Tuning a minibinder against a heavy-metal-associated domain

The target is a heavy-metal-associated domain-containing protein from the Terrabacteria group, and the sequence used here may be just one domain of it. The binding site spans a helix, neighboring strands and the loops beside them.

Target sequence: MSNDTAFPTNQRIIELDIQGMTCASCVGRVERKLGKIDGVEALVNLPLESARITVPTSVSDEQIIATVESAGYQAALKVDRYAPTAPAAPETSP

Starting binder, 84 residues: SRIRRFVERYFGGLDEELFEFIWEQFAHVYERREELTREELERSADKIAEKVIRMLRRRGVLSEELIRDVYEAARDFRRLILPQ

Predicted starting complex, target first:
């Protein structure tokens, strides 16, 4: 057994798409609201209209989304690809 | 500032509202360049070009010359923000 951090006491990185975030002051508001959550650090990207957020295991993705929405923006997790065994159509090639 | 002069070099002739939109995109990335990954920086530069072109088209002022200026600005911007 470890001395600790077996697995999930760590943090994870999620990305959100954030609609309506069109200016630098909007970025600051989102980052400040997220930063008030203990253990959460957010880096918002204005051109990409997204955020890369470091999230402790004690905080759910839903809580993060709700926090951004409380700032006045729509937020959704960026869809990550699930396991590579997905039966998706073949990649196109040149 | 350095980033303001950079943006003015390419877009200083546009009306103030358009210039301010463009400037905020570039300035945001420039000011945070040490906190962004290389991939994020590259994607941001590409996205700025796309967003600027889309805005110029929406405002009815897009031209072939301005498109070239936007892509030139984005290319030069990468040199400004990416490690050598």
């Amino acid at each position: 057994m470890s001395n600790d951090t077996a697995f999930p006491t760590n943090q994870r990185i999620i990305e959100l798409d954030i609609q309506g975030m069109t200016c630098a002051s909007c970025v600051g508001r989102v980052e400040r609201k997220l930063g008030k959550i203990d253990g959460v650090e957010a880096l918002v990207n204005l051109p990409l209209e997204s955020a890369r957020i470091t999230v402790p295991t004690s905080v759910s993705d839903e809580q993060i989304i709700a926090t951004v929405e409380s700032a006045g923006y729509q937020a959704a997790l960026k869809v990550d690809r699930y396991a590579p065994t997905a039966p998706a159509a073949p990649e196109t090639s040149p | 500032s350095r980033i303001r002069r950079f943006v003015e070099r390419y877009f200083g002739g546009l009306d103030e509202e358009l210039f301010e939109f463009i400037w905020e995109q570039f300035a945001h990335v420039y000011e945070r360049r040490e906190e962004l990954t290389r991939e994020e920086l590259e994607r941001s530069a590409d996205k700025i070009a796309e967003k600027v072109i889309r805005m110029l088209r929406r405002r009815g002022v897009l031209s072939e010359e301005l498109i070239r200026d936007v892509y030139e600005a984005a290319r030069d911007f990468r040199r400004l923000i990416l490690p050598q």

At the center of the site runs the target's Leu43, Val44, Asn45, Leu46, Pro47 and Leu48, flanked by the charged Glu15, Glu31, Glu49 and Arg52. The binder meets it with its second and third helices and the loop joining them. All structures and outcomes here come from computational prediction, not from experiment. Every mutation is in the binder, and each variant is compared with the parent, the best design up to that point.

1. With S44T, predicted affinity falls sharply. Threonine keeps serine's hydrogen bond to the target's Asn45 and adds contact with Pro47, but the binder's His28 loses its own contact with that proline. The extra methyl group may crowd a closely fitted spot.

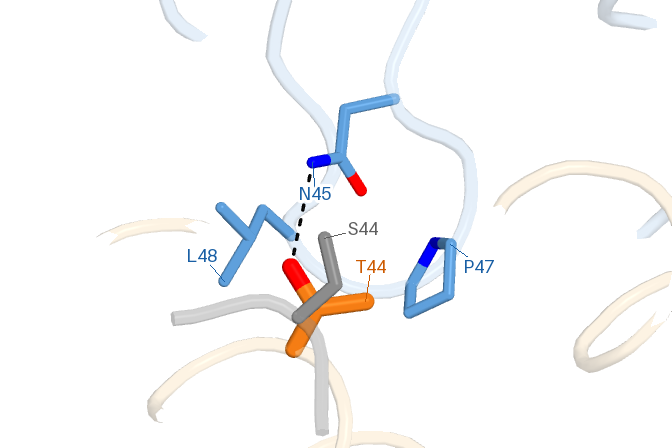
S44T near target Asn45, Pro47 and Leu48, with the old side chain in gray, the new one in orange and target residues in blue. Only one of the repeated predictions is pictured each time, with dashes for its possible hydrogen bonds; only those that persist from model to model count as bonds in the text.

2. R32H, L36K and E40Q together are computed to be strongly unfavorable, and no reliable bound structure emerges. In the parent, Arg32 forms a salt bridge with the target's Glu31, Leu36 rests against its Leu43, and Glu40 pairs with its Arg52. The variant gives up both ion-pairing charges and puts a charge in a hydrophobic position, so the blame cannot be assigned to one mutation.

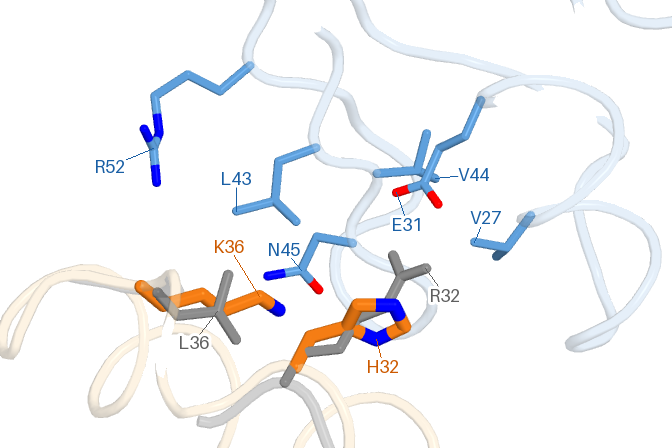
R32H and L36K laid onto the parent's pose, with target Glu31, Leu43, Val44 and Arg52.

3. H28M leaves predicted affinity about the same. In the second helix, His28 donates or accepts hydrogen bonds at the backbone of target Val44 and Leu46 and touches Val27, Asn45, Leu46 and Pro47. Methionine loses those bonds and lies against Ala24, Val27 and Leu46. Nonpolar packing apparently makes up for the polar contacts.

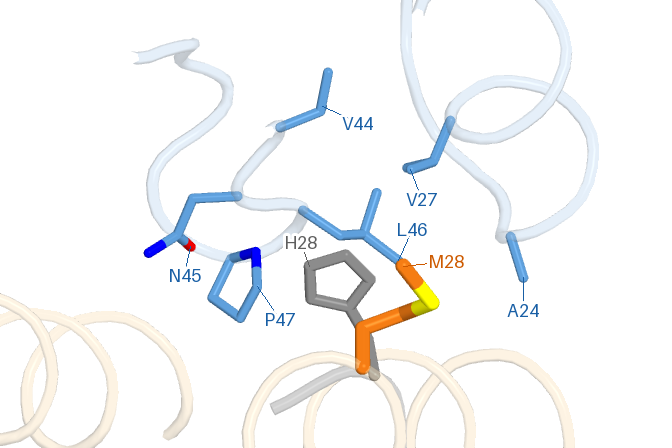
H28M among target Ala24, Val27, Val44, Leu46 and Pro47.

4. K51D is expected to reduce affinity. From the third helix, Lys51 hydrogen-bonds to the backbone of target Leu46 and Pro47, leans on the proline and forms a salt bridge with Glu49. Aspartate only grazes Pro47, and probably has both the wrong reach and the wrong charge. The binder's Lys47 picks up a bond to the Pro47 backbone, while its Arg32 trades a bond to Val44 for contact with Leu43.

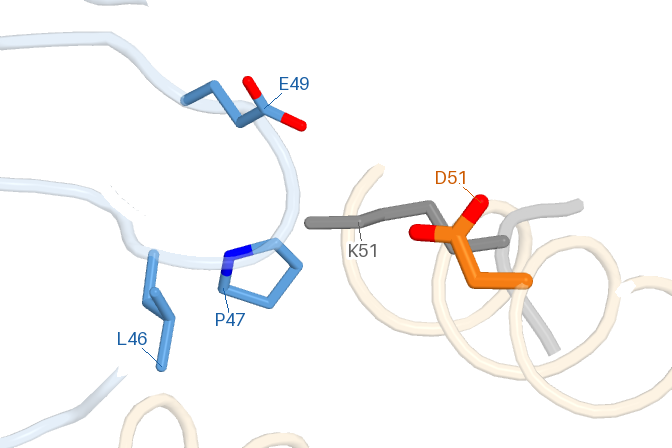
K51D beside target Leu46, Pro47 and Glu49.

5. Predicted affinity falls steeply with L36D, which yields no trustworthy model of the complex. Leu36, in the loop between the two helices, covers the target's Leu43. A carboxylate is costly to remove from water and offers little to a leucine, which likely explains the loss.

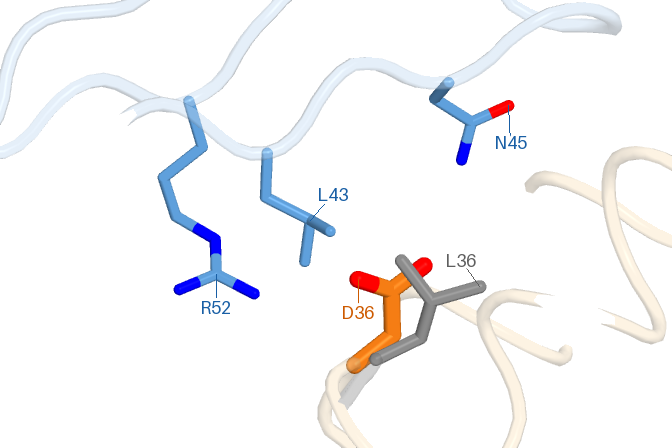
L36D laid onto the parent's pose, near target Leu43, Asn45 and Arg52.

6. R32Q is computed to be unfavorable. Glutamine preserves the hydrogen bond to the target's Val44 backbone and touches Leu43, and the binder's Glu24 gains contact with target Ala24. The salt bridge to Glu31 is gone, however, suggesting that arginine's charge matters beyond its hydrogen bonding.

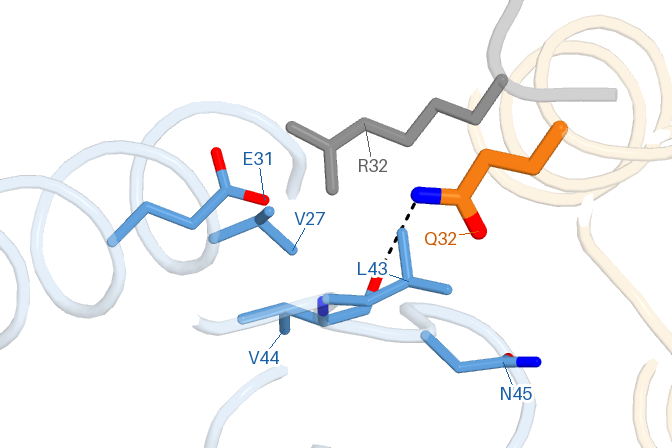
R32Q facing target Glu31, Leu43 and Val44.

7. E20R is expected to enhance affinity, and this variant becomes the parent. Neither glutamate nor arginine at this second-helix position makes lasting contact with the target, so the contacts do not explain the gain. An effect on the binder's overall charge or its helix is possible.

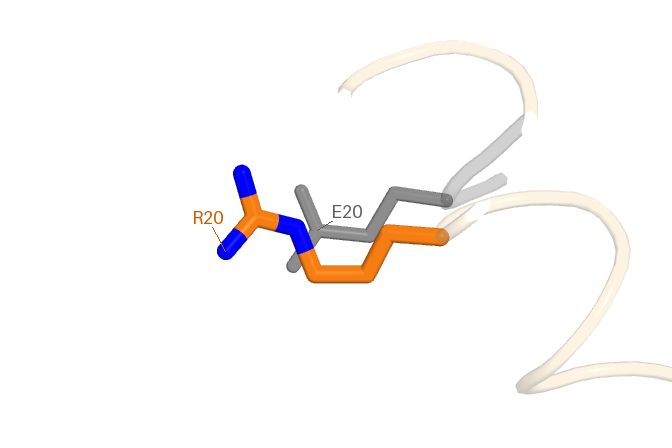
E20R, with no target residue close enough to show.

8. T37Q brings a large fall in predicted affinity, leaving the binding geometry unresolved. The binder's Thr37 only brushes the target's Arg52, too little to account for this. It sits in the loop just ahead of the third helix, where threonine often caps a helix, so its role may be structural.

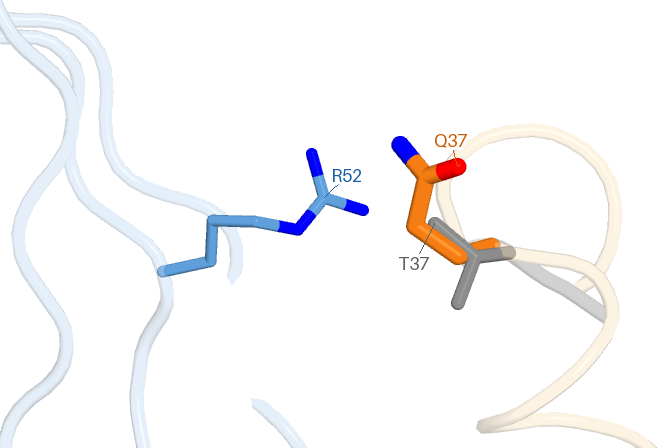
T37Q laid onto the parent's pose, next to target Arg52.

9. Predicted affinity rises with L36F, which is carried forward. Leucine touches only the target's Leu43, whereas phenylalanine also reaches Val44 and Asn45. Together with the aspartate result, this suggests that the loop position needs a hydrophobic side chain and has room for a broad ring.

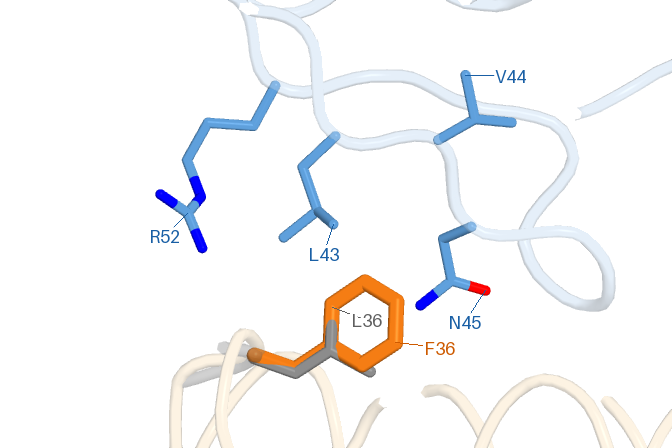
L36F against target Leu43, Val44 and Asn45, with Arg52 nearby.

10. The combination of E24W, T37V and E40P is expected to reduce affinity greatly. Trp24 settles on target Ala24, which glutamate only skimmed, and Val37 makes no stable target contact. Pro40 just reaches Asn45 and Leu48, giving up glutamate's salt bridge to Arg52 along with its awkward proximity to Glu15. The backbone hydrogen bond from the binder's Glu35 to Arg52 also disappears. Losing both links to that arginine, or distorting the start of the third helix, could be responsible, but the mutations are not separated.

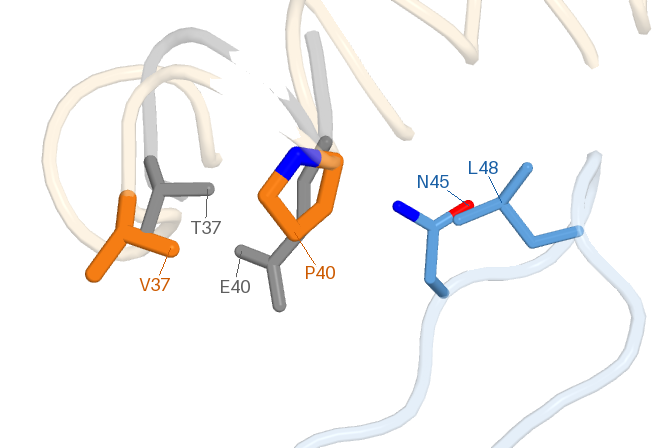
E40P and T37V near target Asn45 and Leu48, with the parent laid onto the new pose.

11. H28N, E35L and K47R are computed to be favorable as a set, and all three enter the parent. Asn28 keeps histidine's bonds to the backbone of target Val44 and Leu46, though it no longer touches Val27 or Pro47. Leu35 retains the backbone bond to Arg52 and offers Leu43 a nonpolar neighbor in place of a charged one. Arg47 covers both Pro47 and Leu48, where the parent's lysine meets only Leu48. Elsewhere, the binder's Glu24 gains a bond to the target's Ala24 backbone, and Phe36 loses touch with Val44. No single mutation can be credited.

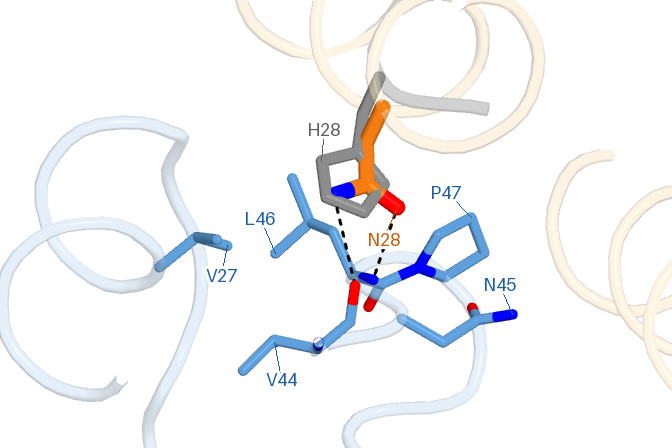
H28N with target Val27, Val44, Asn45, Leu46 and Pro47.

12. Y30W, E72R and L80M together are computed to be roughly neutral and are not kept. Position 30 is in the binder's second helix and the other two are in its fourth. None engages the target consistently before or after, which fits the outcome.

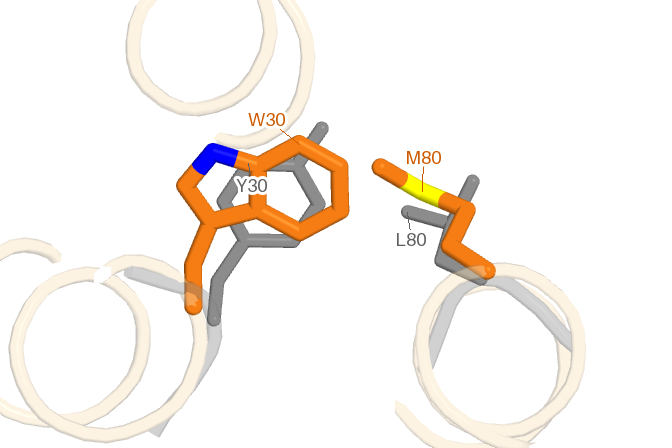
Y30W and L80M, with no target residue in range.

13. Predicted affinity holds steady with V52S. Although it directly follows the binder's Lys51, this third-helix position has no persistent target contact as valine or serine. The smaller, polar side chain appears to be tolerated, but the parent stays.

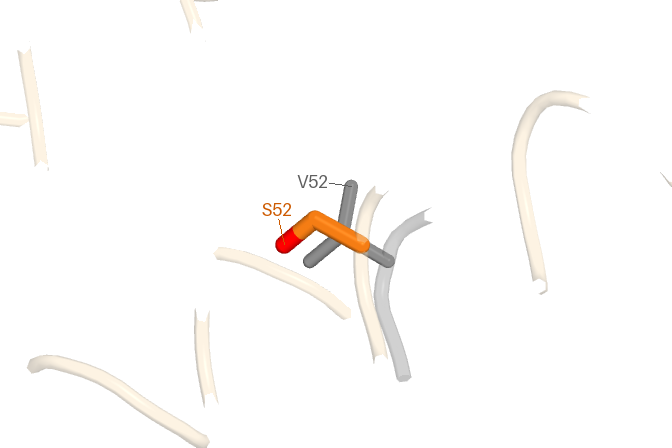
V52S, with no target residue near enough to draw.

14. With N28L, V29W and L35N, predicted affinity drops heavily and the binder finds no dependable placement. Leucine cannot make Asn28's side-chain hydrogen bonds to the target backbone, tryptophan brings much more bulk to where Val29 meets Pro47, and asparagine replaces Leu35's nonpolar contact with Leu43. Since methionine was tolerated at position 28 earlier, the lost bonds alone seem an unlikely cause. Crowding at Pro47 is plausible, though not isolated.

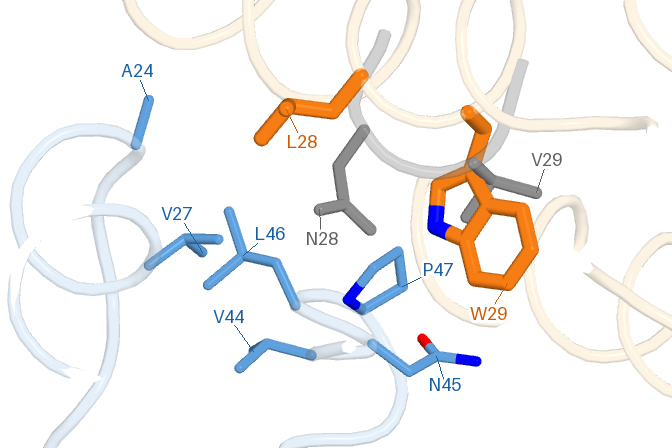
N28L and V29W laid out with target Val27, Val44, Asn45, Leu46 and Pro47.

15. E72R on its own is expected to have little effect on affinity and is set aside. Neither side chain at this fourth-helix position holds a contact with the target. The same charge reversal was favorable at position 20, so adding positive charge is evidently not a general recipe.

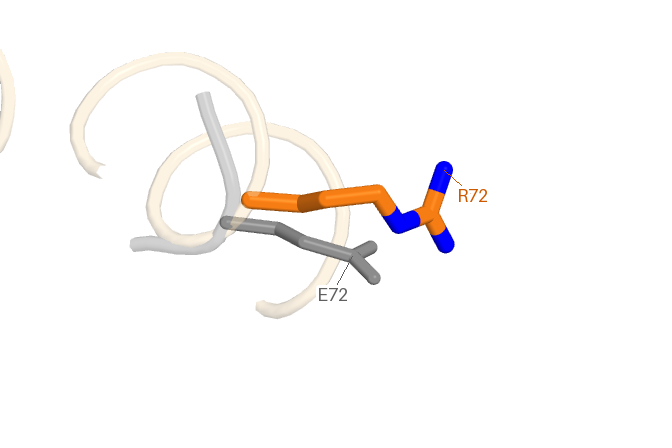
E72R, with no target residue close enough to appear.

16. E39M makes no real difference to predicted affinity, and the parent stands. Early in the third helix, neither glutamate nor methionine keeps in touch with the target. The binder's Phe36 regains contact with target Val44, without apparent benefit.

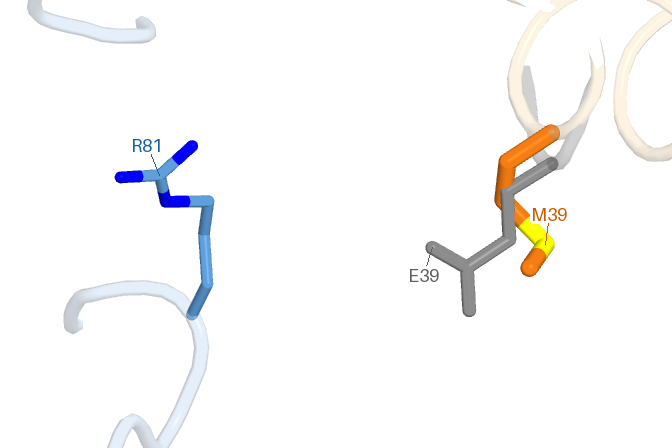
E39M near target Arg81.

17. R47V is computed to be about neutral, so arginine remains. Valine touches the target's Pro47 and Leu48 just as arginine does. This third-helix position seems to contribute through nonpolar packing, with no need for a positive charge.

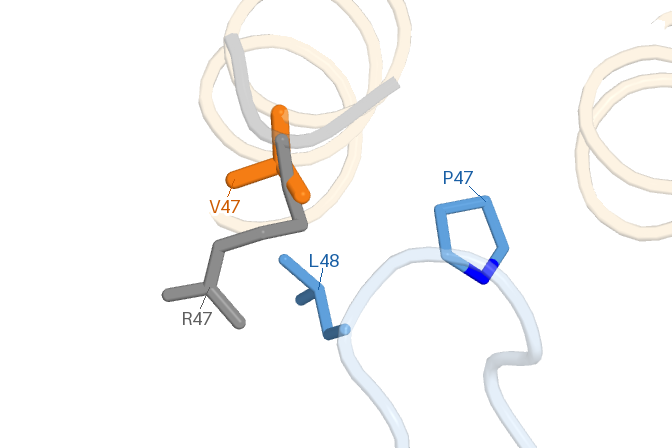
R47V against target Pro47 and Leu48.

The best design overall is variant 11, which carries E20R, H28N, E35L, L36F and K47R. Its interface is modelled with confidence, and its predicted affinity is far higher than that of the starting binder.

Final binder: SRIRRFVERYFGGLDEELFRFIWEQFANVYERRELFTREELERSADRIAEKVIRMLRRRGVLSEELIRDVYEAARDFRRLILPQ

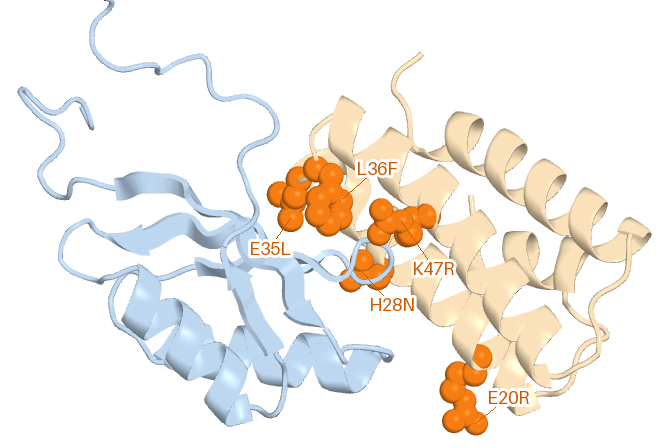
The final complex, with the target in pale blue, the binder in pale orange and the side chains that differ from the start as orange spheres.

The predictions favor a binder that covers the target from Leu43 to Leu48 with close packing and hydrogen bonds, then pairs with the charges around it. Target Leu43 calls for a hydrophobic partner at binder position 36, with phenylalanine preferred to leucine, and Leu35 lies alongside. Target Pro47 is surrounded by the binder's Val29, Arg47, Ile48 and Lys51, and valine serves about as well as arginine at 47. Position 28 can bond to the target backbone through asparagine or histidine, or pack through methionine. Position 44 does best with a small serine facing target Asn45.

At the rim, the predictions favor long, positive side chains at binder positions 32 and 51, opposite target Glu31 and Glu49. Binder Glu40 pairs with target Arg52 and is worth keeping, although it was never changed alone. Away from the contacts, Arg20 is favored for unclear reasons, and Thr37 is best left in place. The changes to avoid are aspartate at 36 or 51, loss of the charge at 32 and even a little branching at 44. Tryptophan at 29 and proline at 40 are also suspect, though each appears only alongside other mutations.